Q: The target is 50S ribosomal protein L21 from Candidatus Daviesbacteria.

Target sequence: MDWVIFELGGRQYQIRPGEELEVDRLPDSTKKLSLDKILMLSEKGKIELGKPYIKKNLSVEVVKNVRHKKIRVATYKAKSNERKVMGQRREVTIVKLLP

Starting minibinder: QEEYERRRYRLRALTAVALYIVMNGIDPGELDKKQIRKFRKMANRVVRDEGDPEGKISERELVRFLRRVAREPNPFRFLLDLLNELLQ

This is the structural model for those sequences.
Amino acid sequence: MDWVIFELGGRQYQIRPGEELEVDRLPDSTKKLSLDKILMLSEKGKIELGKPYIKKNLSVEVVKNVRHKKIRVATYKAKSNERKVMGQRREVTIVKLLP
Amino acid sequence: QEEYERRRYRLRALTAVALYIVMNGIDPGELDKKQIRKFRKMANRVVRDEGDPEGKISERELVRFLRRVAREPNPFRFLLDLLNELLQ
């Protein structure tokens, strides 16, 4: 298999065998995730499209959970001394498609 | 209704082939004639598999779509969003 495109939590991702990928944070109890919303895949130069999803037994393994630092988002009111600075930390899960 | 479905089949085929091109590291804006013929054959197979057995994608149509894709700041993201919408 060359690569697969799948949907998880309303987002689309692509992954190749042996590749690690950041996805939106999964529950801590999740150690393996079956890909039940496969949109498209390629194998040996042939492509297959979902209708809307491809029925294939593929799973990814959870490698770790990560919390990123993000730049603070500042919100200003033009006539006010009030400034709200909201620190946002994006939480992601690293998954891997085994060869 | 049938015209709408035929348009969707064609667009799905074009989107899928463009994704294949980008996923394989090929610049969709810089295909030679051999590549265009190859990917047109691929697109024709996809549109027929999607449900339009008489469907054909012309070279002109393919090149126009790929040039549109090549203008996107993030061609991969553009195609993924389009594919997801088209498959639903």

A: All structures and effects described here come from computation, not experiment.

Q: Is Leu87Ile in the binder expected to increase its affinity for the target?

A: No; essentially no change is expected. In helix 4, either side chain rests against the target's Leu39 and Pro52, suggesting that this nonpolar spot accepts both shapes. Binder Arg12 also gains a hydrogen bond to the backbone of target Gly50, without evident benefit. The starting design remains the parent, the best so far, on which the next mutant is built.

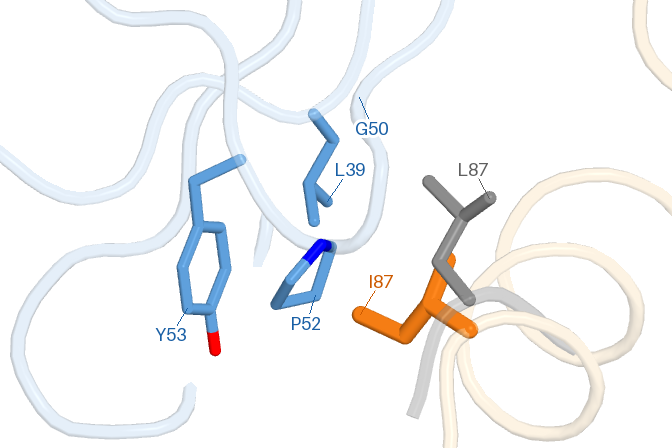
Leu87Ile near target Leu39, Gly50, Pro52 and Tyr53, with the old side chain gray, the new one orange and target residues blue. Dashes in these pictures mark polar contacts in a single prediction; the text counts only contacts that most of the models share.

Q: Predict the consequence of Val46Phe for target engagement.

A: Probably much weaker engagement. Valine in helix 2 lies against the target's Ile47, and phenylalanine reaches the same residue without finding another partner. The contacts alone do not explain the loss, though the ring may be too bulky here. Valine stays.

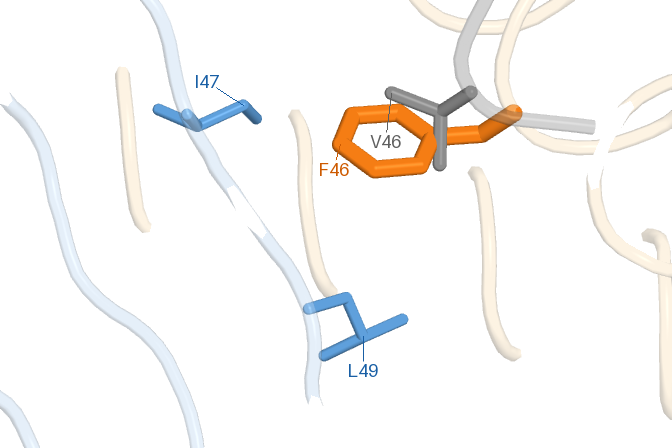
Val46Phe beside target Ile47 and Leu49.

Q: Is Met23Lys likely to make the binder stickier toward the target?

A: No, it is predicted to be less sticky. Lysine keeps this helix 1 position's packing against target Trp3 and Gln14 and its backbone hydrogen bond to target Arg16, and adds a hydrogen bond to Gln14. That bond may not repay the cost of partly burying a positive charge near an arginine. Methionine is retained.

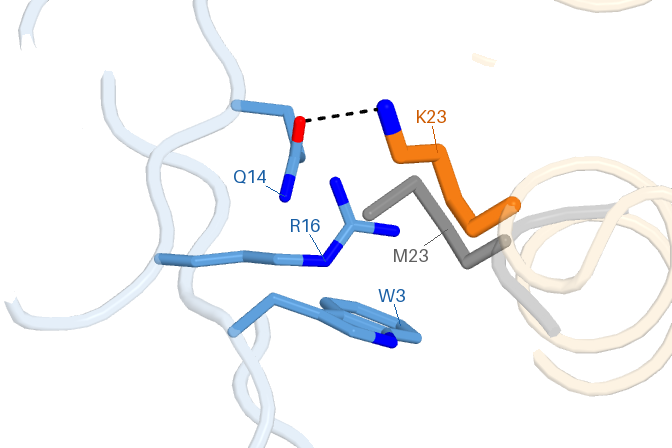
Met23Lys with target Trp3, Gln14 and Arg16.

Q: Is Val46Ala expected to increase affinity?

A: No; a decrease is expected. Alanine is too short to hold valine's contact with target Ile47. Since phenylalanine also loses, the site seems to favor a medium-sized nonpolar group. The parent is unchanged.

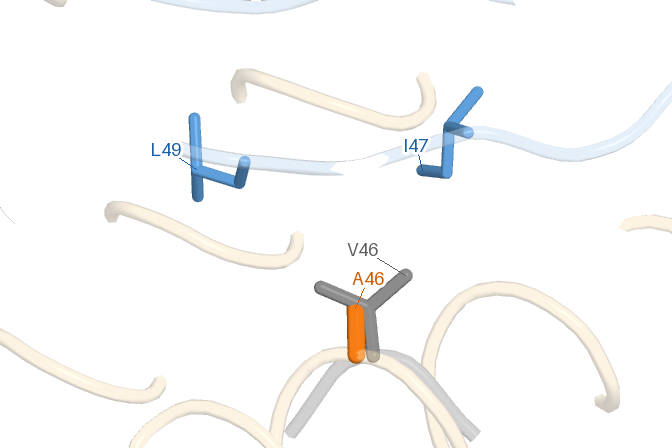
Val46Ala beside target Ile47 and Leu49.

Q: Predict the consequence of Asn84Ala for target engagement.

A: Probably stronger engagement. Asparagine in helix 4 both packs against and hydrogen-bonds to target Gln12, whereas alanine only grazes it, so the contacts do not account for the gain. Alanine favors helices and has no polar group to strip of water, which may outweigh the lost bond. This mutant becomes the parent.

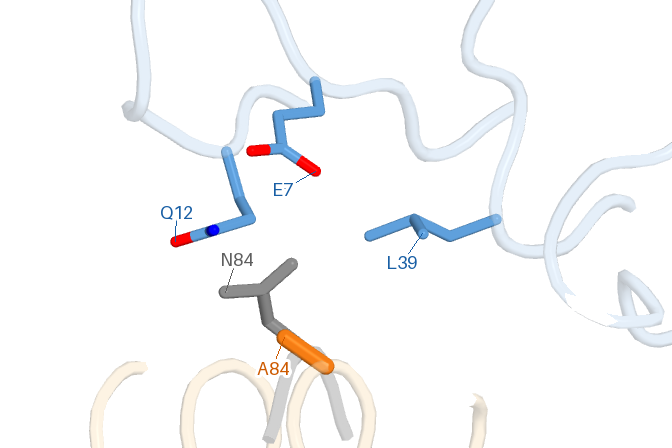
Asn84Ala near target Glu7, Gln12 and Leu39.

Q: Is Glu50Gln likely to make the binder stickier?

A: Yes, the prediction is stickier. Glutamate in helix 2 simply leans on target Leu49. Glutamine keeps that contact and hydrogen-bonds to the backbone of target Leu49 and Gly50, plausibly because its amide can donate to carbonyl oxygens, which a charged carboxylate cannot. Binder Val46, Leu83 and Leu87 also close around target Leu49. Gln50 joins Ala84 in the parent.

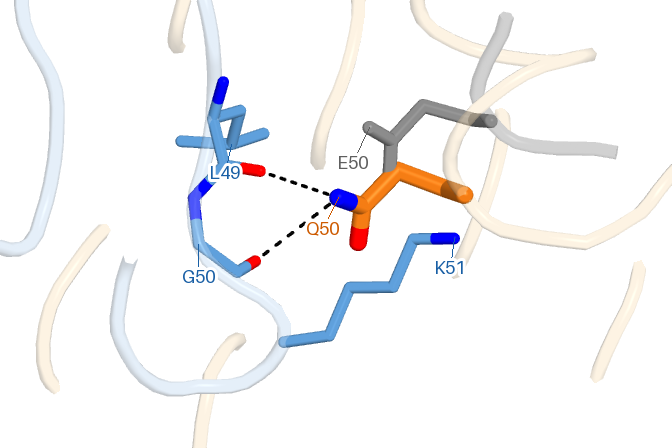
Glu50Gln with target Leu49, Gly50 and Lys51.

Q: Is Arg12Met/Leu19Asp/Gln50Arg/Leu83Ile expected to increase affinity?

A: No; a large decrease is expected. In helix 1, Asp19 hydrogen-bonds to target Trp3 and still meets Met40, but gives up leucine's contact with Ile5. Binder Arg50 keeps the bond to target Gly50, loses the one to Leu49 and lies against Lys51. Binder Ile83 only brushes target Ile5 and Met40, where leucine packed against Met40 and Leu49. Binder position 12 stays marginal. Thinner hydrophobic packing and a charge on a nonpolar patch are plausible causes, but no single substitution can be blamed, and none is kept.

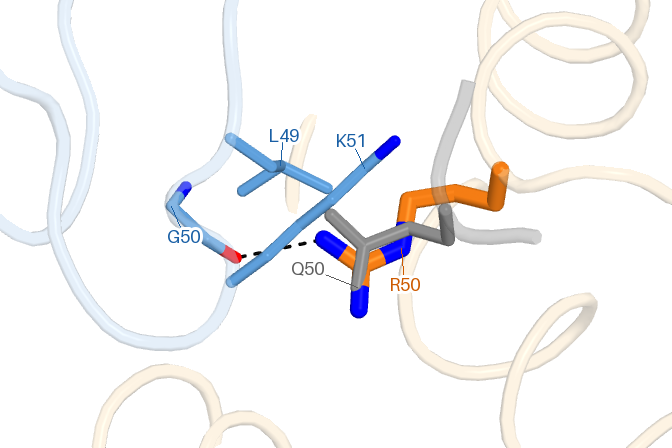
Gln50Arg with target Leu49, Gly50 and Lys51.

Q: Predict the consequence of Tyr20Arg for target engagement.

A: Probably much weaker engagement. Tyrosine in helix 1 spans target Trp3, Ser42, Gly45 and Ile47. Arginine makes no lasting contact, and the binder is modelled in a different pose. A long, positively charged side chain seems poorly suited to this site, so the parent stands.

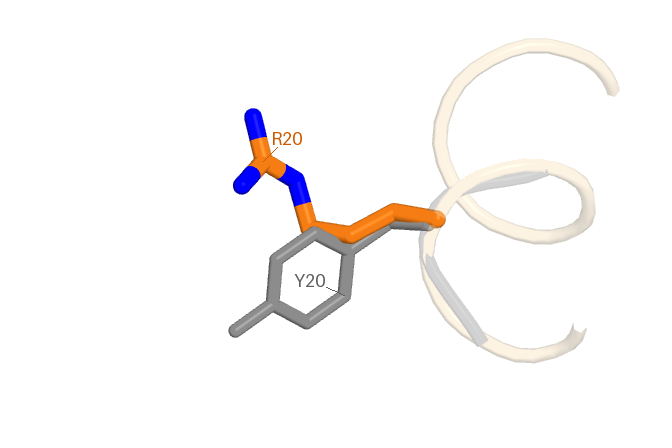
Tyr20Arg, with the old binder laid onto the new pose and no target residue close enough to draw.

Q: Is Arg45Asn/Val46Ala/Arg77Lys/Leu83Asn likely to make the binder stickier?

A: No, it is predicted to be far less sticky. Binder Ala46 loses target Ile47 and Leu49, while Asn83 leaves target Met40 and Leu49 and merely skims Gln12 and Leu39. Binder Gln50 and Leu87 also lose their respective bond and packing with target Leu49. The two replaced arginines had only faint contacts, which disappear. Val46Ala is unfavorable alone, and a polar residue at 83 may compound it. The mutant is dropped.

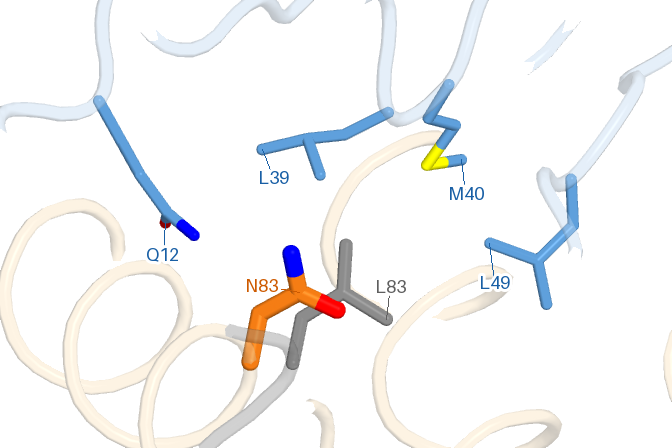
Leu83Asn near target Gln12, Leu39, Met40 and Leu49.

Q: Is Glu2Ser/Arg12Met/Tyr20Leu/Ala84Gly expected to increase affinity?

A: No; a decrease is expected. Of tyrosine's partners on the target, Leu20 keeps only Ile47. Binder Gly84 has just a light touch on target Gln12 and Leu39, and glycine tends to loosen helices. Binder Met12 settles against target Leu49, but Ala16 and Leu83 lose it. Position 2, in a binder loop, makes no stable contact either way. These effects cannot be separated, and the parent stays.

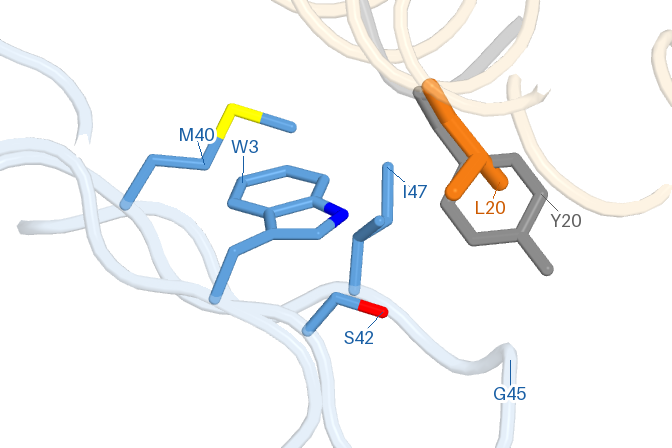
Tyr20Leu with target Trp3, Met40, Ser42, Gly45 and Ile47.

Q: Predict the consequence of Leu19Glu/Met23Ile/Asn24Tyr/Val46Ala for target engagement.

A: Probably much weaker engagement. Binder Glu19 scarcely reaches target Ile5 and loses Met40. Binder Ile23 still meets target Trp3 and Gln14 but lacks the backbone bond to Arg16, and Ala46 retains only a trace of contact with target Ile47. Binder Tyr24 gains packing and a hydrogen bond with target Trp3, apparently too little to offset these losses. Nothing is carried forward.

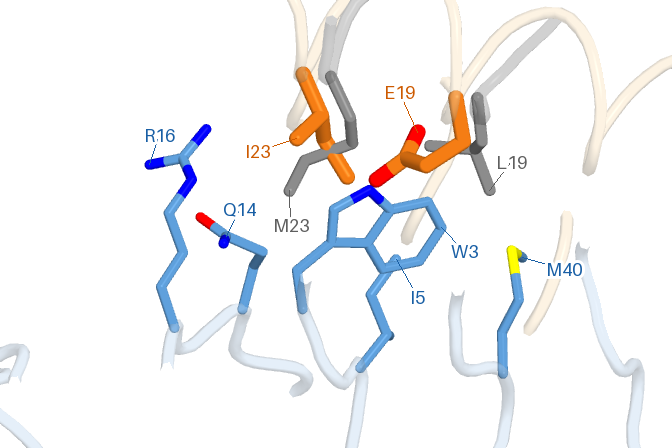
Met23Ile and Leu19Glu with target Trp3, Ile5, Gln14, Arg16 and Met40.

Q: Is Glu2Ser/Tyr20Glu/Asp49Glu/Leu80Met likely to make the binder stickier?

A: Yes, it is predicted to be stickier. Binder Glu20 trades tyrosine's broad coverage for a hydrogen bond to target Ser42 while still touching Ile47. In helix 4, Met80 keeps leucine's contacts with target Ile5 and Gln12 and extends to Tyr13. Binder Glu49 preserves the backbone bond to target Lys51, and Ser2 stays off the interface. The new bond and methionine's longer reach could both help, but neither is tested alone. All four substitutions enter the parent.

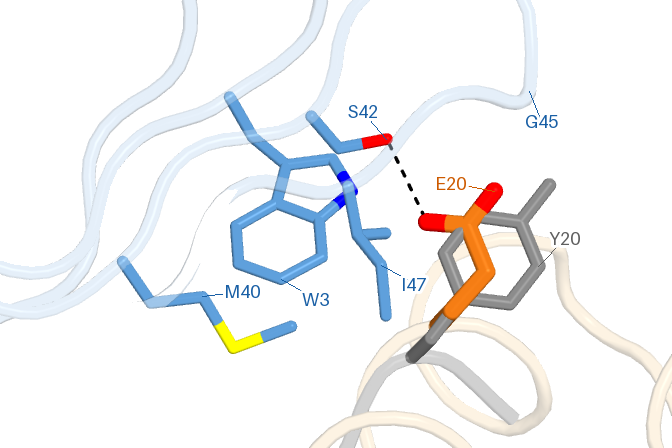
Tyr20Glu with target Trp3, Met40, Ser42, Gly45 and Ile47.

Q: Is Met23Leu expected to increase affinity?

A: No; little or no change is expected. Leucine reproduces methionine's packing against target Trp3 and Gln14 and the backbone bond to Arg16, although binder Leu83 slips off target Leu49. Set beside the lysine result, this suggests that an uncharged, nonpolar side chain matters more than methionine itself. The parent keeps Met23.

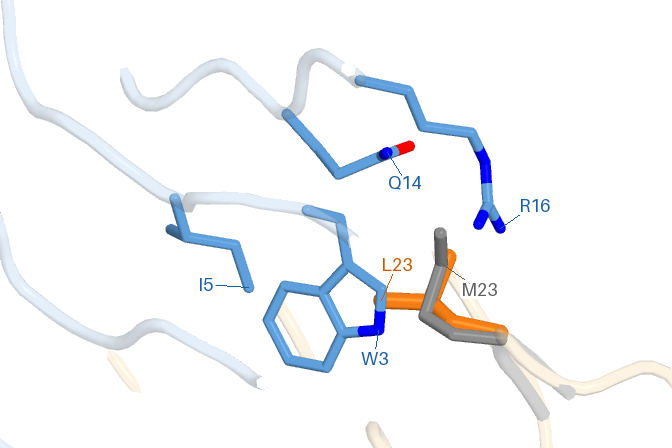
Met23Leu with target Trp3, Ile5, Gln14 and Arg16.

Q: Predict the consequence of Gln50Met for target engagement.

A: Probably weaker engagement. Methionine lies against target Leu49 and Lys51 but cannot make glutamine's hydrogen bonds to the target backbone. Binder Val46 also loses target Leu49, while binder Met42 gains target Gly45. Similar length apparently cannot replace the amide, and glutamine stays.

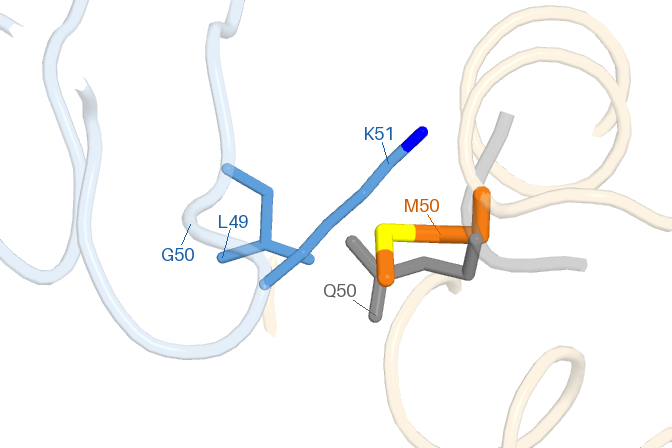
Gln50Met with target Leu49, Gly50 and Lys51.

Q: Is Arg12His likely to make the binder stickier?

A: No, the model makes it less sticky. Histidine in helix 1 presses against target Leu49, which arginine hardly reaches. However, binder Leu83 shifts from target Met40 and Leu49 to Ile5, and binder Leu87 loses Leu49 too. The ring may gain its contact at the expense of helix 4. Arginine is retained.

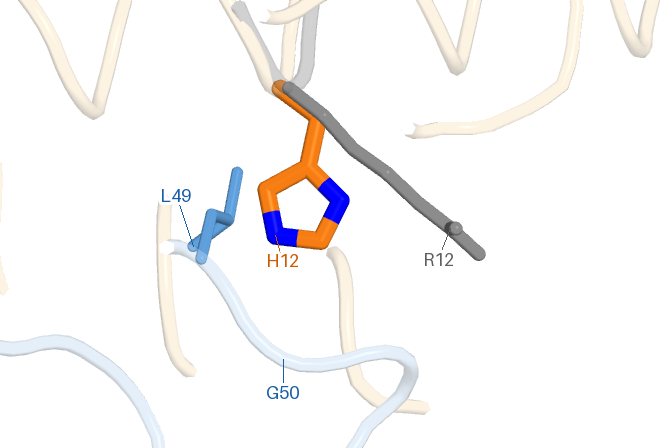
Arg12His near target Leu49 and Gly50.

Q: Is Arg12Tyr expected to increase affinity?

A: No; a decrease is expected. Tyrosine likewise makes firmer contact with target Leu49, while binder Leu83 loses target Met40 and Leu49 and binder Ala84 loses target Gln12. Both rings thus seem to disturb more useful packing nearby. The parent is unchanged.

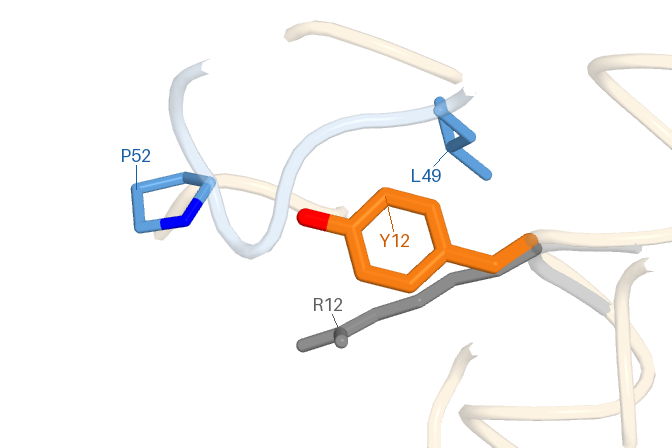
Arg12Tyr near target Leu49 and Pro52.

Q: Predict the consequence of Leu19Met/Glu20Met/Met42Ile/Gln50Arg for target engagement.

A: Probably weaker engagement. Binder Met19 preserves the contacts with target Ile5 and Met40, but Met20 forfeits the bond to target Ser42. In helix 2, Ile42 largely withdraws from target Ile47, and Val46 loses both Ile47 and Leu49. Binder Arg50 keeps glutamine's backbone bonds but brings a positive charge close to target Lys51. Repulsion and looser packing may both contribute, and the mutant is not kept.

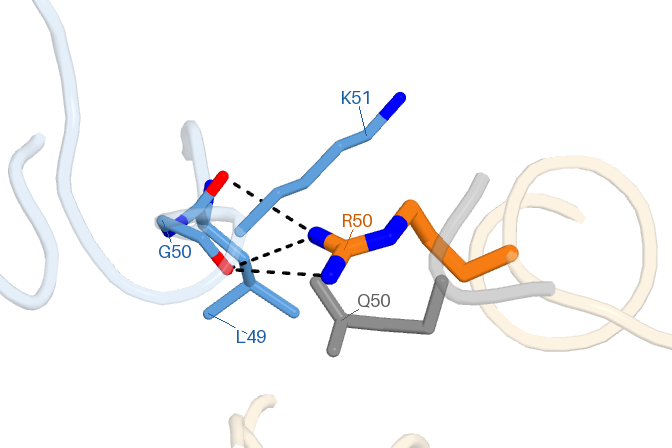
Gln50Arg with target Leu49, Gly50 and Lys51.

Q: Is Gln50Ala likely to make the binder stickier?

A: No, it is predicted to be less sticky. Alanine gives up the bonds to the backbone of target Leu49 and Gly50 and only brushes Lys51. Other contacts rearrange, with binder Val46 again losing target Leu49. As with glutamate and methionine, the lack of a side-chain hydrogen-bond donor is a plausible cause. Glutamine stays.

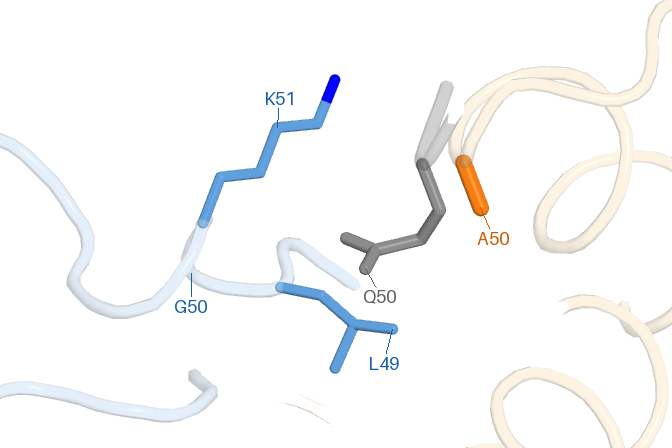
Gln50Ala with target Leu49, Gly50 and Lys51.

Q: Which design is best overall?

A: The parent carrying Glu2Ser/Tyr20Glu/Asp49Glu/Glu50Gln/Leu80Met/Asn84Ala. It is predicted to bind far better than the starting design, with a confidently modelled interface.

Final sequence: QSEYERRRYRLRALTAVALEIVMNGIDPGELDKKQIRKFRKMANRVVREQGDPEGKISERELVRFLRRVAREPNPFRFLMDLLAELLQ

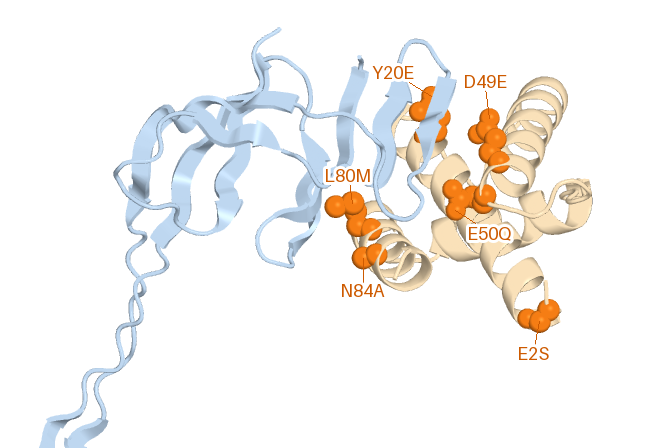
The whole final complex, with the target pale blue, the binder pale orange and side chains that differ from the start as orange spheres.

Q: What does this target want from a binder?

A: The predictions favor close nonpolar packing on the target's strands, especially Ile5, Met40, Ile47 and Leu49. Binder Ala16, Leu19, Met42, Val46, Met80 and Leu83 supply much of it, with valine preferred over both alanine and phenylalanine at 46. Methionine or leucine suits binder position 23, against target Trp3 and Gln14, and leucine or isoleucine suits 87, against target Leu39 and Pro52. Alanine is favored over asparagine at 84.

The best-supported polar choice is binder Gln50, a neutral donor to the backbone of target Leu49 and Gly50. Binder Glu20, bonded to target Ser42, is also in the best design, though its benefit, like that of Met80, is seen only in combination.

The predictions disfavor arginine at binder position 20, lysine at 23, histidine or tyrosine at 12, and side chains that cannot donate a hydrogen bond at 50. On weaker evidence from combined substitutions, they also argue against acidic residues at 19, asparagine or isoleucine at 83, and arginine at 50, beside the target's Lys51.